# Nanobody variants against a gammaproteobacterial DUF4488 domain-containing protein

Target sequence: MKRLTKITLIGIFILSANAFANPFSGTWKLVAGEYINHEGVLVNYQDLNLSSIKVITNRYFSFVSMSGDKFWSSGTGKFSYTNDEYIEVPIYTSYKTASGKTYTFSYQLLGDIWHNARWENGLRVEYETWQRIE

Starting nanobody sequence: QVQLVESGGGLVQAGGSLRLSCAASGFTSSINAMAWFRRAPGKEREFVAAINLINGNTFYTDSVKGRFTISRDHAKNTVSLQMNSLRPEDTAVYYCAALVEYYGPFYRFDYWGQGTRVTVSA

Co-folded model of the target and the binder:
Amino acid sequence: MKRLTKITLIGIFILSANAFANPFSGTWKLVAGEYINHEGVLVNYQDLNLSSIKVITNRYFSFVSMSGDKFWSSGTGKFSYTNDEYIEVPIYTSYKTASGKTYTFSYQLLGDIWHNARWENGLRVEYETWQRIE
Amino acid sequence: QVQLVESGGGLVQAGGSLRLSCAASGFTSSINAMAWFRRAPGKEREFVAAINLINGNTFYTDSVKGRFTISRDHAKNTVSLQMNSLRPEDTAVYYCAALVEYYGPFYRFDYWGQGTRVTVSA
Repeated sequence: MKRLTKITLIGIFILSANAFANPFSGTWKLVAGEYINHEGVLVNYQDLNLSSIKVITNRYFSFVSMSGDKFWSSGTGKFSYTNDEYIEVPIYTSYKTASGKTYTFSYQLLGDIWHNARWENGLRVEYETWQRIE
Repeated sequence: QVQLVESGGGLVQAGGSLRLSCAASGFTSSINAMAWFRRAPGKEREFVAAINLINGNTFYTDSVKGRFTISRDHAKNTVSLQMNSLRPEDTAVYYCAALVEYYGPFYRFDYWGQGTRVTVSA
């Protein structure tokens, strides 16, 4: 009598679970930020009482920013990334911006912490820190 | 040449009122927001009030709520700050600032005036 042992392939389950994750996916809360104005003066986001939530999907970003308990701004659009850059193209915004404007950041992802820096003409004009909350 | 010009500063007794004005000129793009910041002697510049020029929402630091009112004047790209019930701790140089372009989800006041001095005597 030959005993046939059924081998259950657990590997197939693992392969299907790994599809389509991008490193930015999730819900992010703004925890720190700063920018440099035209006079070269550093401005801290906490001086503006700014809070923001940003949601990232496979191809889209969406954010709402508040100053205290009042609505300040929102935007949605497409994002992309390379090894070195995180790129946003707004589609719908609460503010006026140039059609098709791209916003390019250098980034560092450190688990649930995301650092972004925005550059204009070789100068870092903005630096922000996000914490993943989902 | 982009300019923000403040006016209306001066010396006033505690409990008095002043109205600051800020006129913007030389801007080729729409201004999305305008704000007032202040710097007291020996202190860093702090936020006072802002108005979102797209939706009309106004914002105030806690110490001025109910006493100060930011508004858009009828003149193009002009905002004002009505300051009532002034206190000696409101003594500062007051700066007008303008936000022309949002950079992602944040707001940056990129253009600043030279400031107008407000002195509140006891």

The site on this DUF4488 protein is formed mostly by strands, with neighboring loops and a helical segment. Target L48, L50, F63, W72 and W130 offer hydrophobic surface, while target H38, K96, K101 and R118 add polar and charged groups. In the starting design, the binder's CDR1 reaches target K96, CDR2 lies along target F71 and W72, and CDR3 covers much of the remainder.

Every effect on binding described here, like every structure, is predicted by computation and not measured. Residues are numbered sequentially along each chain, with no antibody numbering scheme. Each step mutates the binder and is compared with the baseline, the best design up to that point.

## Step 1: F59W/R108V

F59W in CDR2 and R108V in CDR3 are together predicted to impair binding severely. In the baseline, binder F59 rests against target S67, K70, F71 and W72. Binder R108 contacts target Y35 and V125 and hydrogen-bonds to the backbone of target I36, although it lies near the like charge of target R118. The variant cannot be placed reliably on the target, so its contacts are unknown, and neither mutation can be singled out. Both are dropped.

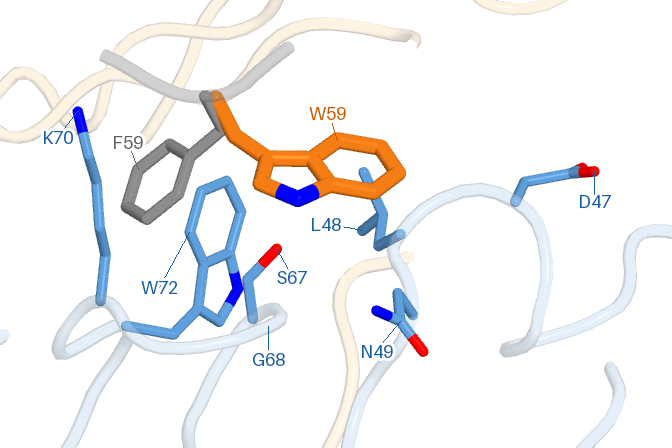
F59W near target S67, K70 and W72, with the old side chain in gray, the new one in orange and target residues in blue. Throughout, dashed lines are the polar contacts of just the one model drawn; the description keeps to bonds found in a majority of the models.

## Step 2: F106V/Y107L

The CDR3 pair F106V/Y107L is predicted to improve binding and becomes the baseline. Binder F106 touches target L30, Y45, L50, E128 and W130, whereas V106 meets target Y45 and E126. Binder L107 keeps the tyrosine's contacts with target L48, L50 and W72, though some packing on target L48 and W72 is lost elsewhere. Smaller aliphatic side chains may fit this surface more easily than rings, but the contacts alone do not explain the gain.

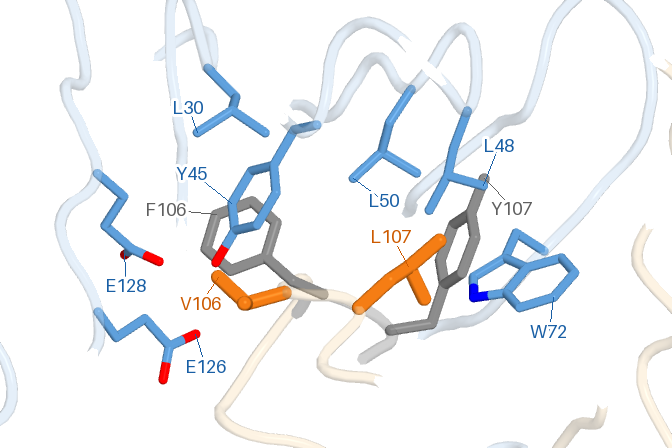
F106V/Y107L with target Y45, L48, L50, W72 and E126.

## Step 3: Y111E

Y111E, at the end of CDR3, is disfavored by the calculation and is not kept. The tyrosine lies against target H38, while the glutamate finds no lasting partner. Losing that packing probably costs more than is recovered by a new hydrogen bond from the backbone of binder S29 to target K96.

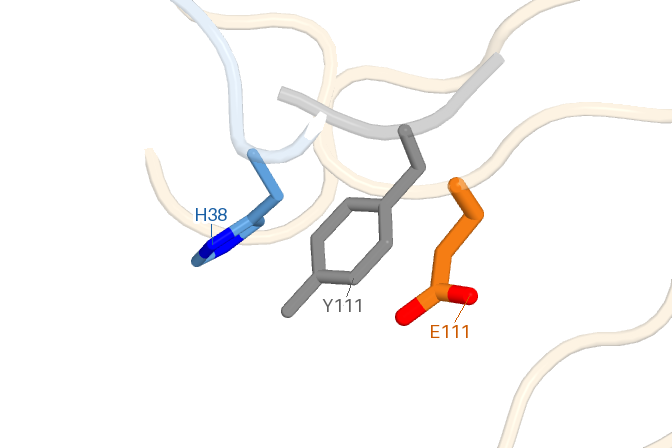
Y111E beside target H38.

## Step 4: N32Q/Y111D

Combining N32Q in CDR1 with Y111D is predicted to boost binding, and both are carried forward. Binder Q32 preserves the hydrogen bond to the backbone of target K96 and now also packs against that residue. Binder D111 replaces ring packing on target H38 with a hydrogen bond, which the longer glutamate does not hold. Binder I54 also shifts from target K96 to Y95. Either mutation, or both, could account for the gain.

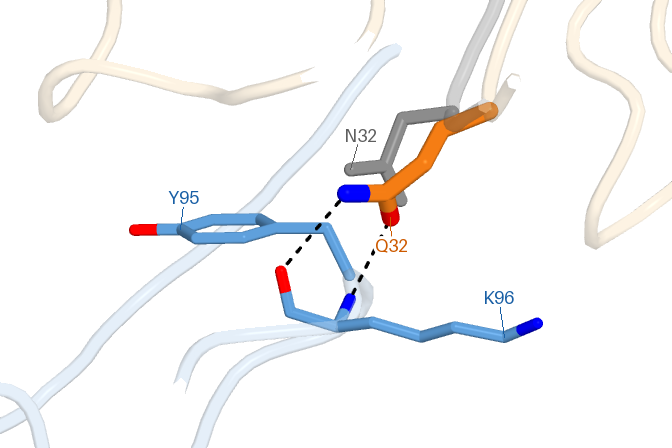
N32Q with target Y95 and K96.

## Step 5: Y103M

The CDR3 mutation Y103M is predicted to diminish binding, so the baseline stands. The binder's tyrosine sits against target Y103 and R118, and methionine retains only the arginine contact. A flexible, nonpolar side chain may be a poorer match for this aromatic and charged patch.

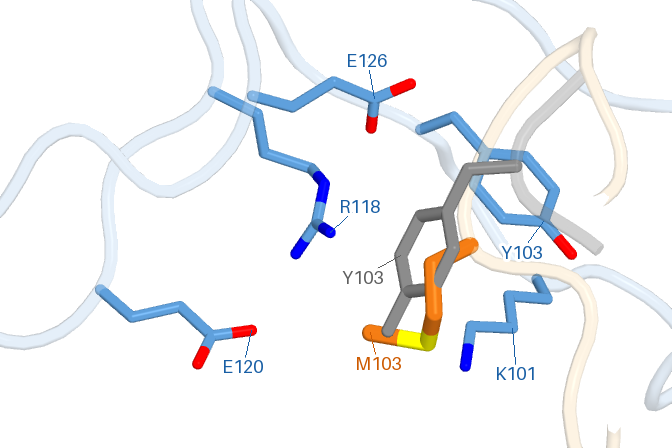
Binder Y103M among target K101, Y103, R118 and E126.

## Step 6: F59G

F59G is predicted to be advantageous and joins the baseline. The ring had been lying against target S67, K70 and W72, and glycine only grazes S67 and W72. Binder A33 also loses contact with target W72, and the backbone of binder T58 loses its hydrogen bond to target K70. These losses do not explain the result, though removing the ring may ease crowding or free the CDR2 backbone.

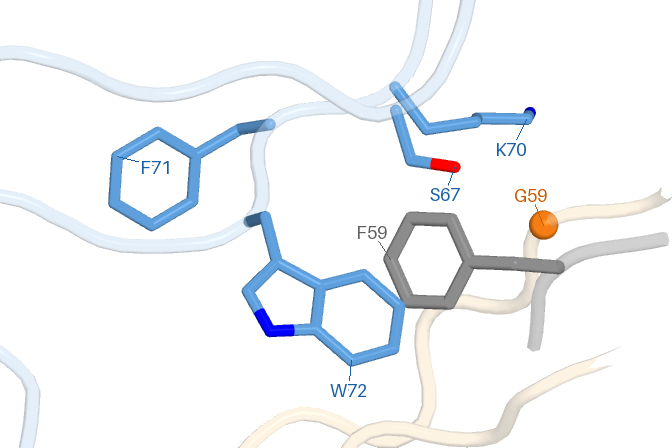
F59G with target S67, K70, F71 and W72.

## Step 7: L107P

The calculation favors L107P in CDR3, which is kept. Proline touches target L50 and W72 just as leucine does, while binder V106 gains target L50 and binder A33 regains target W72. Because proline restricts the backbone, it may hold the loop in a shape that suits this hydrophobic patch.

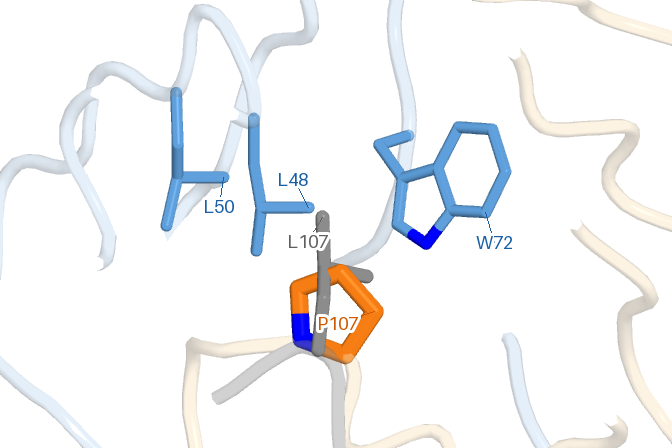
L107P against target L48, L50 and W72.

## Step 8: Q32N/N52S

Q32N in CDR1 with N52S in CDR2 is predicted to be highly damaging, and neither is retained. Binder N32 still bonds to the backbone of target K96 and touches target Y95 and K96. Binder N52 had both packed on target W72 and hydrogen-bonded to its backbone, but S52 makes no stable contact. Binder Y102 loses its own hydrogen bond to target W72. The contacts point toward position 52, although this pair does not isolate it.

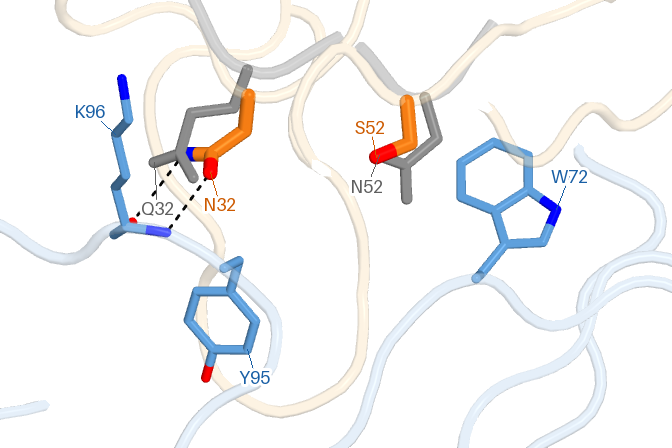
Q32N/N52S with target W72, Y95 and K96.

## Step 9: P105A

P105A in CDR3 is predicted to be tolerated, with no clear change, and proline stays. Alanine reproduces the packing on target F63 and W130 and the backbone hydrogen bond to target S65, while contacts shift around binder E101 and Y103. A small nonpolar side chain appears sufficient here.

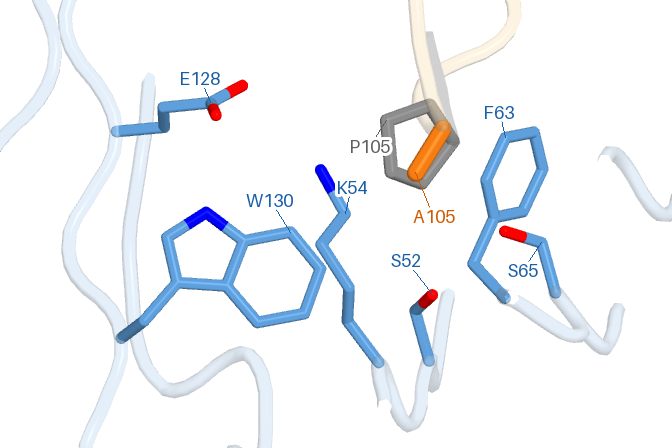
P105A near target F63, S65 and W130.

## Step 10: Y102F/P105S

The CDR3 pair Y102F/P105S is strongly disfavored by the calculation and is discarded. Without the hydroxyl, binder F102 loses the hydrogen bond to target W72, though it touches target S73 and Y95 and bonds through its backbone to target Y103. Binder S105 keeps target F63 and S65 and gains a hydrogen bond to target K54, but leaves target W130. The missing hydroxyl, a polar group beside aromatic rings, or both may be responsible.

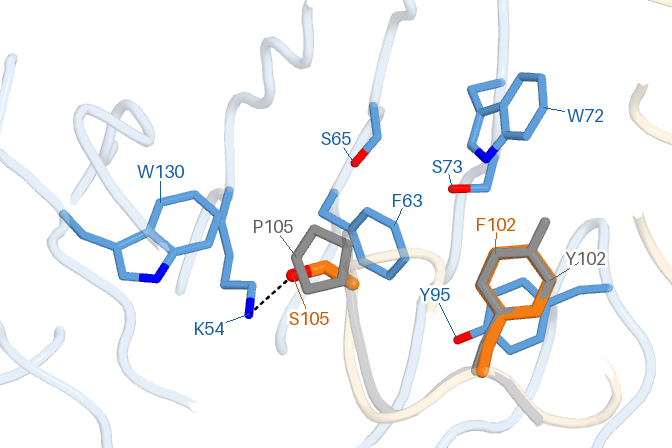
Y102F/P105S with target K54, F63, W72, Y95 and W130.

## Step 11: F109I

F109I in CDR3 is predicted to diminish binding sharply, and phenylalanine remains. The backbone of binder F109 hydrogen-bonds to target Y35, whereas isoleucine only brushes target Y35, N37 and L48. Binder A33 and Y102 also lose contacts with target W72, and binder E101 loses its bond to target Y103. These wider losses suggest that the ring supports a loop shape that a beta-branched residue cannot.

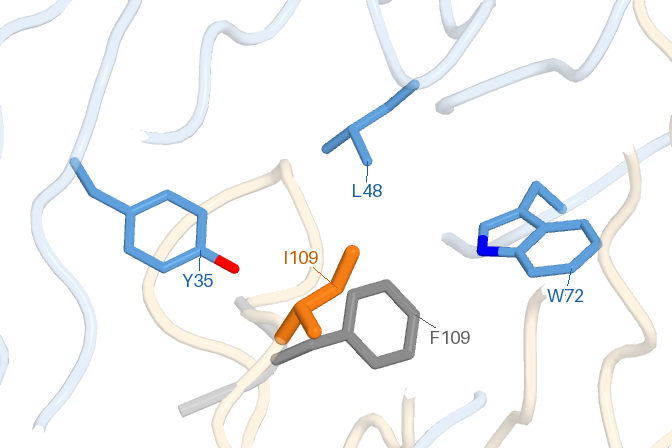
F109I near target Y35, L48 and W72.

## Step 12: Y103K

Predicted binding is essentially unchanged by Y103K, so the baseline keeps tyrosine. Lysine maintains contact with target Y103 and R118, and the backbone of binder Y102 gains a hydrogen bond to target Y103. The long side chain apparently substitutes for the ring, despite bringing a positive charge near the target's arginine.

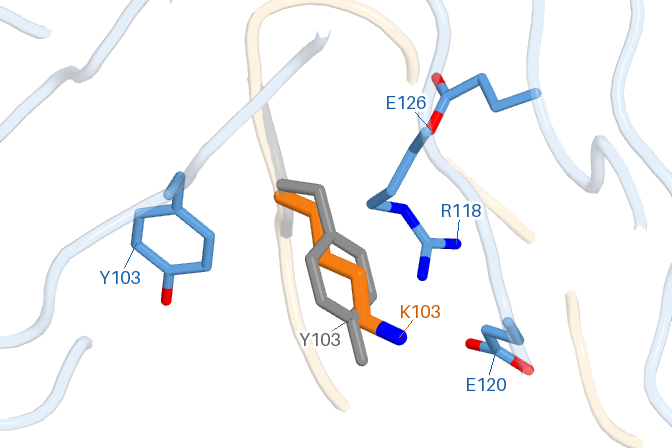
Binder Y103K with target Y103, R118, E120 and E126.

## Step 13: G59E

G59E in CDR2 is predicted to impair binding and is set aside. Glutamate hydrogen-bonds to target N49 and touches target S67, and binder T58 regains its bond to target K70. However, binder A33 and A50 both lose contact with target W72. The added polar contacts may come at the expense of a close fit around the tryptophan.

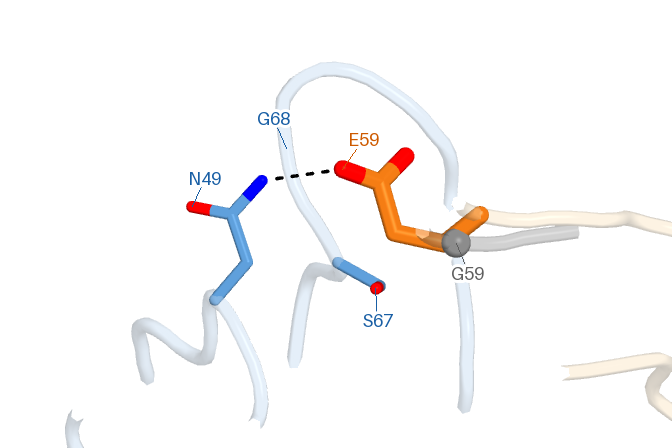
G59E beside target N49, S67 and G68.

## Step 14: N57Y

The CDR2 mutation N57Y is predicted to be very damaging, leaving the baseline as it is. Asparagine hydrogen-bonds to the backbone of target F71, while tyrosine merely leans on that residue. Aromatic packing seems a poor replacement for an amide that satisfies the target's backbone.

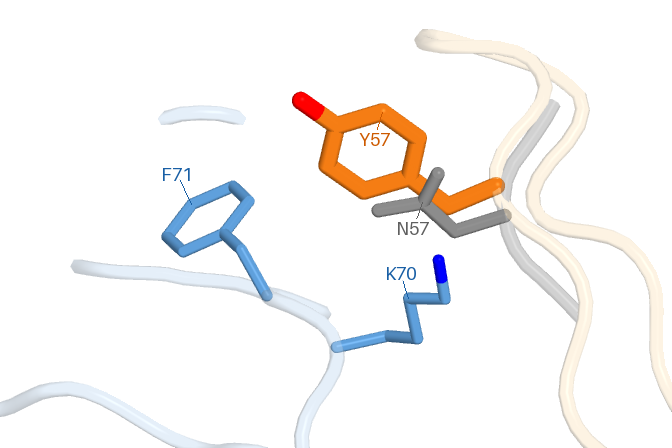
N57Y with target K70 and F71.

## Step 15: Y103M/V106Y

The calculation disfavors Y103M/V106Y, and the pair is dropped. Binder M103 here touches both target Y103 and R118. Binder Y106 extends beyond target Y45 and L50 to L30 and E128, while binder E101 loses its hydrogen bond to target Y103. Since Y103M alone is disfavored on an earlier baseline, the effect of V106Y is uncertain, but its broader packing does not rescue the pair.

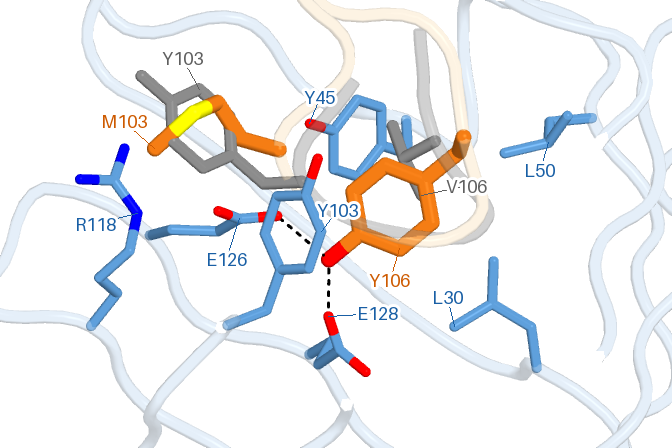
Binder Y103M/V106Y with target L30, Y45, L50, Y103, R118 and E128.

## Step 16: N52S

N52S alone is predicted to impair binding greatly and is not adopted. Serine still touches target W72 but lacks the hydrogen bond to its backbone, probably because it is too short. New contacts from binder I54 to target K96 and binder R108 to target V125 do not compensate. This mutation could therefore suffice to explain step 8.

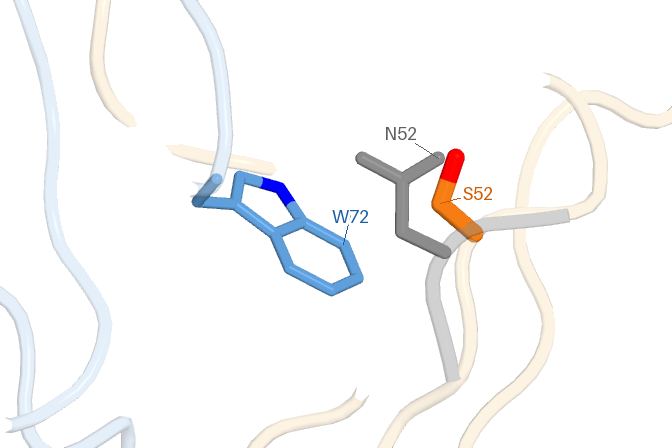
N52S beside target W72.

## The resulting design and what the target wants

The best design is the baseline from step 7. It carries N32Q/F59G/F106V/Y107P/Y111D and is predicted to bind far better than the start, with a confidently modelled interface.

Final sequence: QVQLVESGGGLVQAGGSLRLSCAASGFTSSIQAMAWFRRAPGKEREFVAAINLINGNTGYTDSVKGRFTISRDHAKNTVSLQMNSLRPEDTAVYYCAALVEYYGPVPRFDDWGQGTRVTVSA

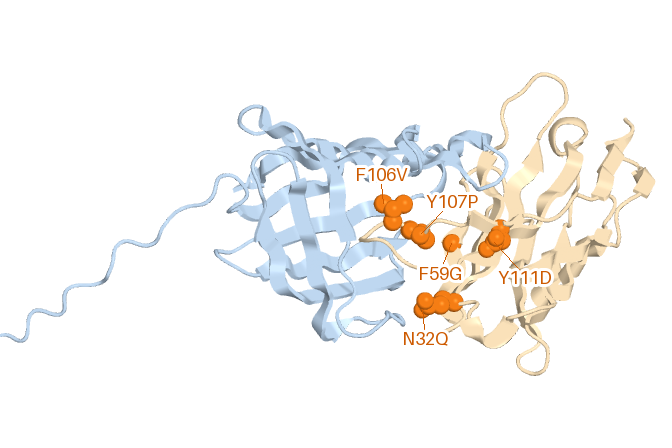
The final complex, with the target in pale blue, the binder in pale orange and side chains that differ from the start as orange spheres.

The predictions most clearly favor asparagines at binder positions 52 and 57, bonding to the backbone of target W72 and F71, and phenylalanine at binder 109 beside target Y35. They also favor compact nonpolar residues in CDR3: proline or alanine at 105 against target F63 and W130, and proline at 107 against target L50 and W72. Tyrosine or lysine suits binder 103, and glycine does best at binder 59.

Binder Q32 at target K96, Y102 at target W72, V106 at target Y45 and D111 at target H38 are supported only by paired mutations. The same holds for binder R108, which forms a salt bridge with target E126 in the final model.

On the binder, the calculations argue against serine at 52, tyrosine at 57, isoleucine at 109, methionine at 103 and glutamate at 59 or 111. Overall, they favor preserving backbone hydrogen bonds and the fit around target W72 over adding bulk or extra contacts.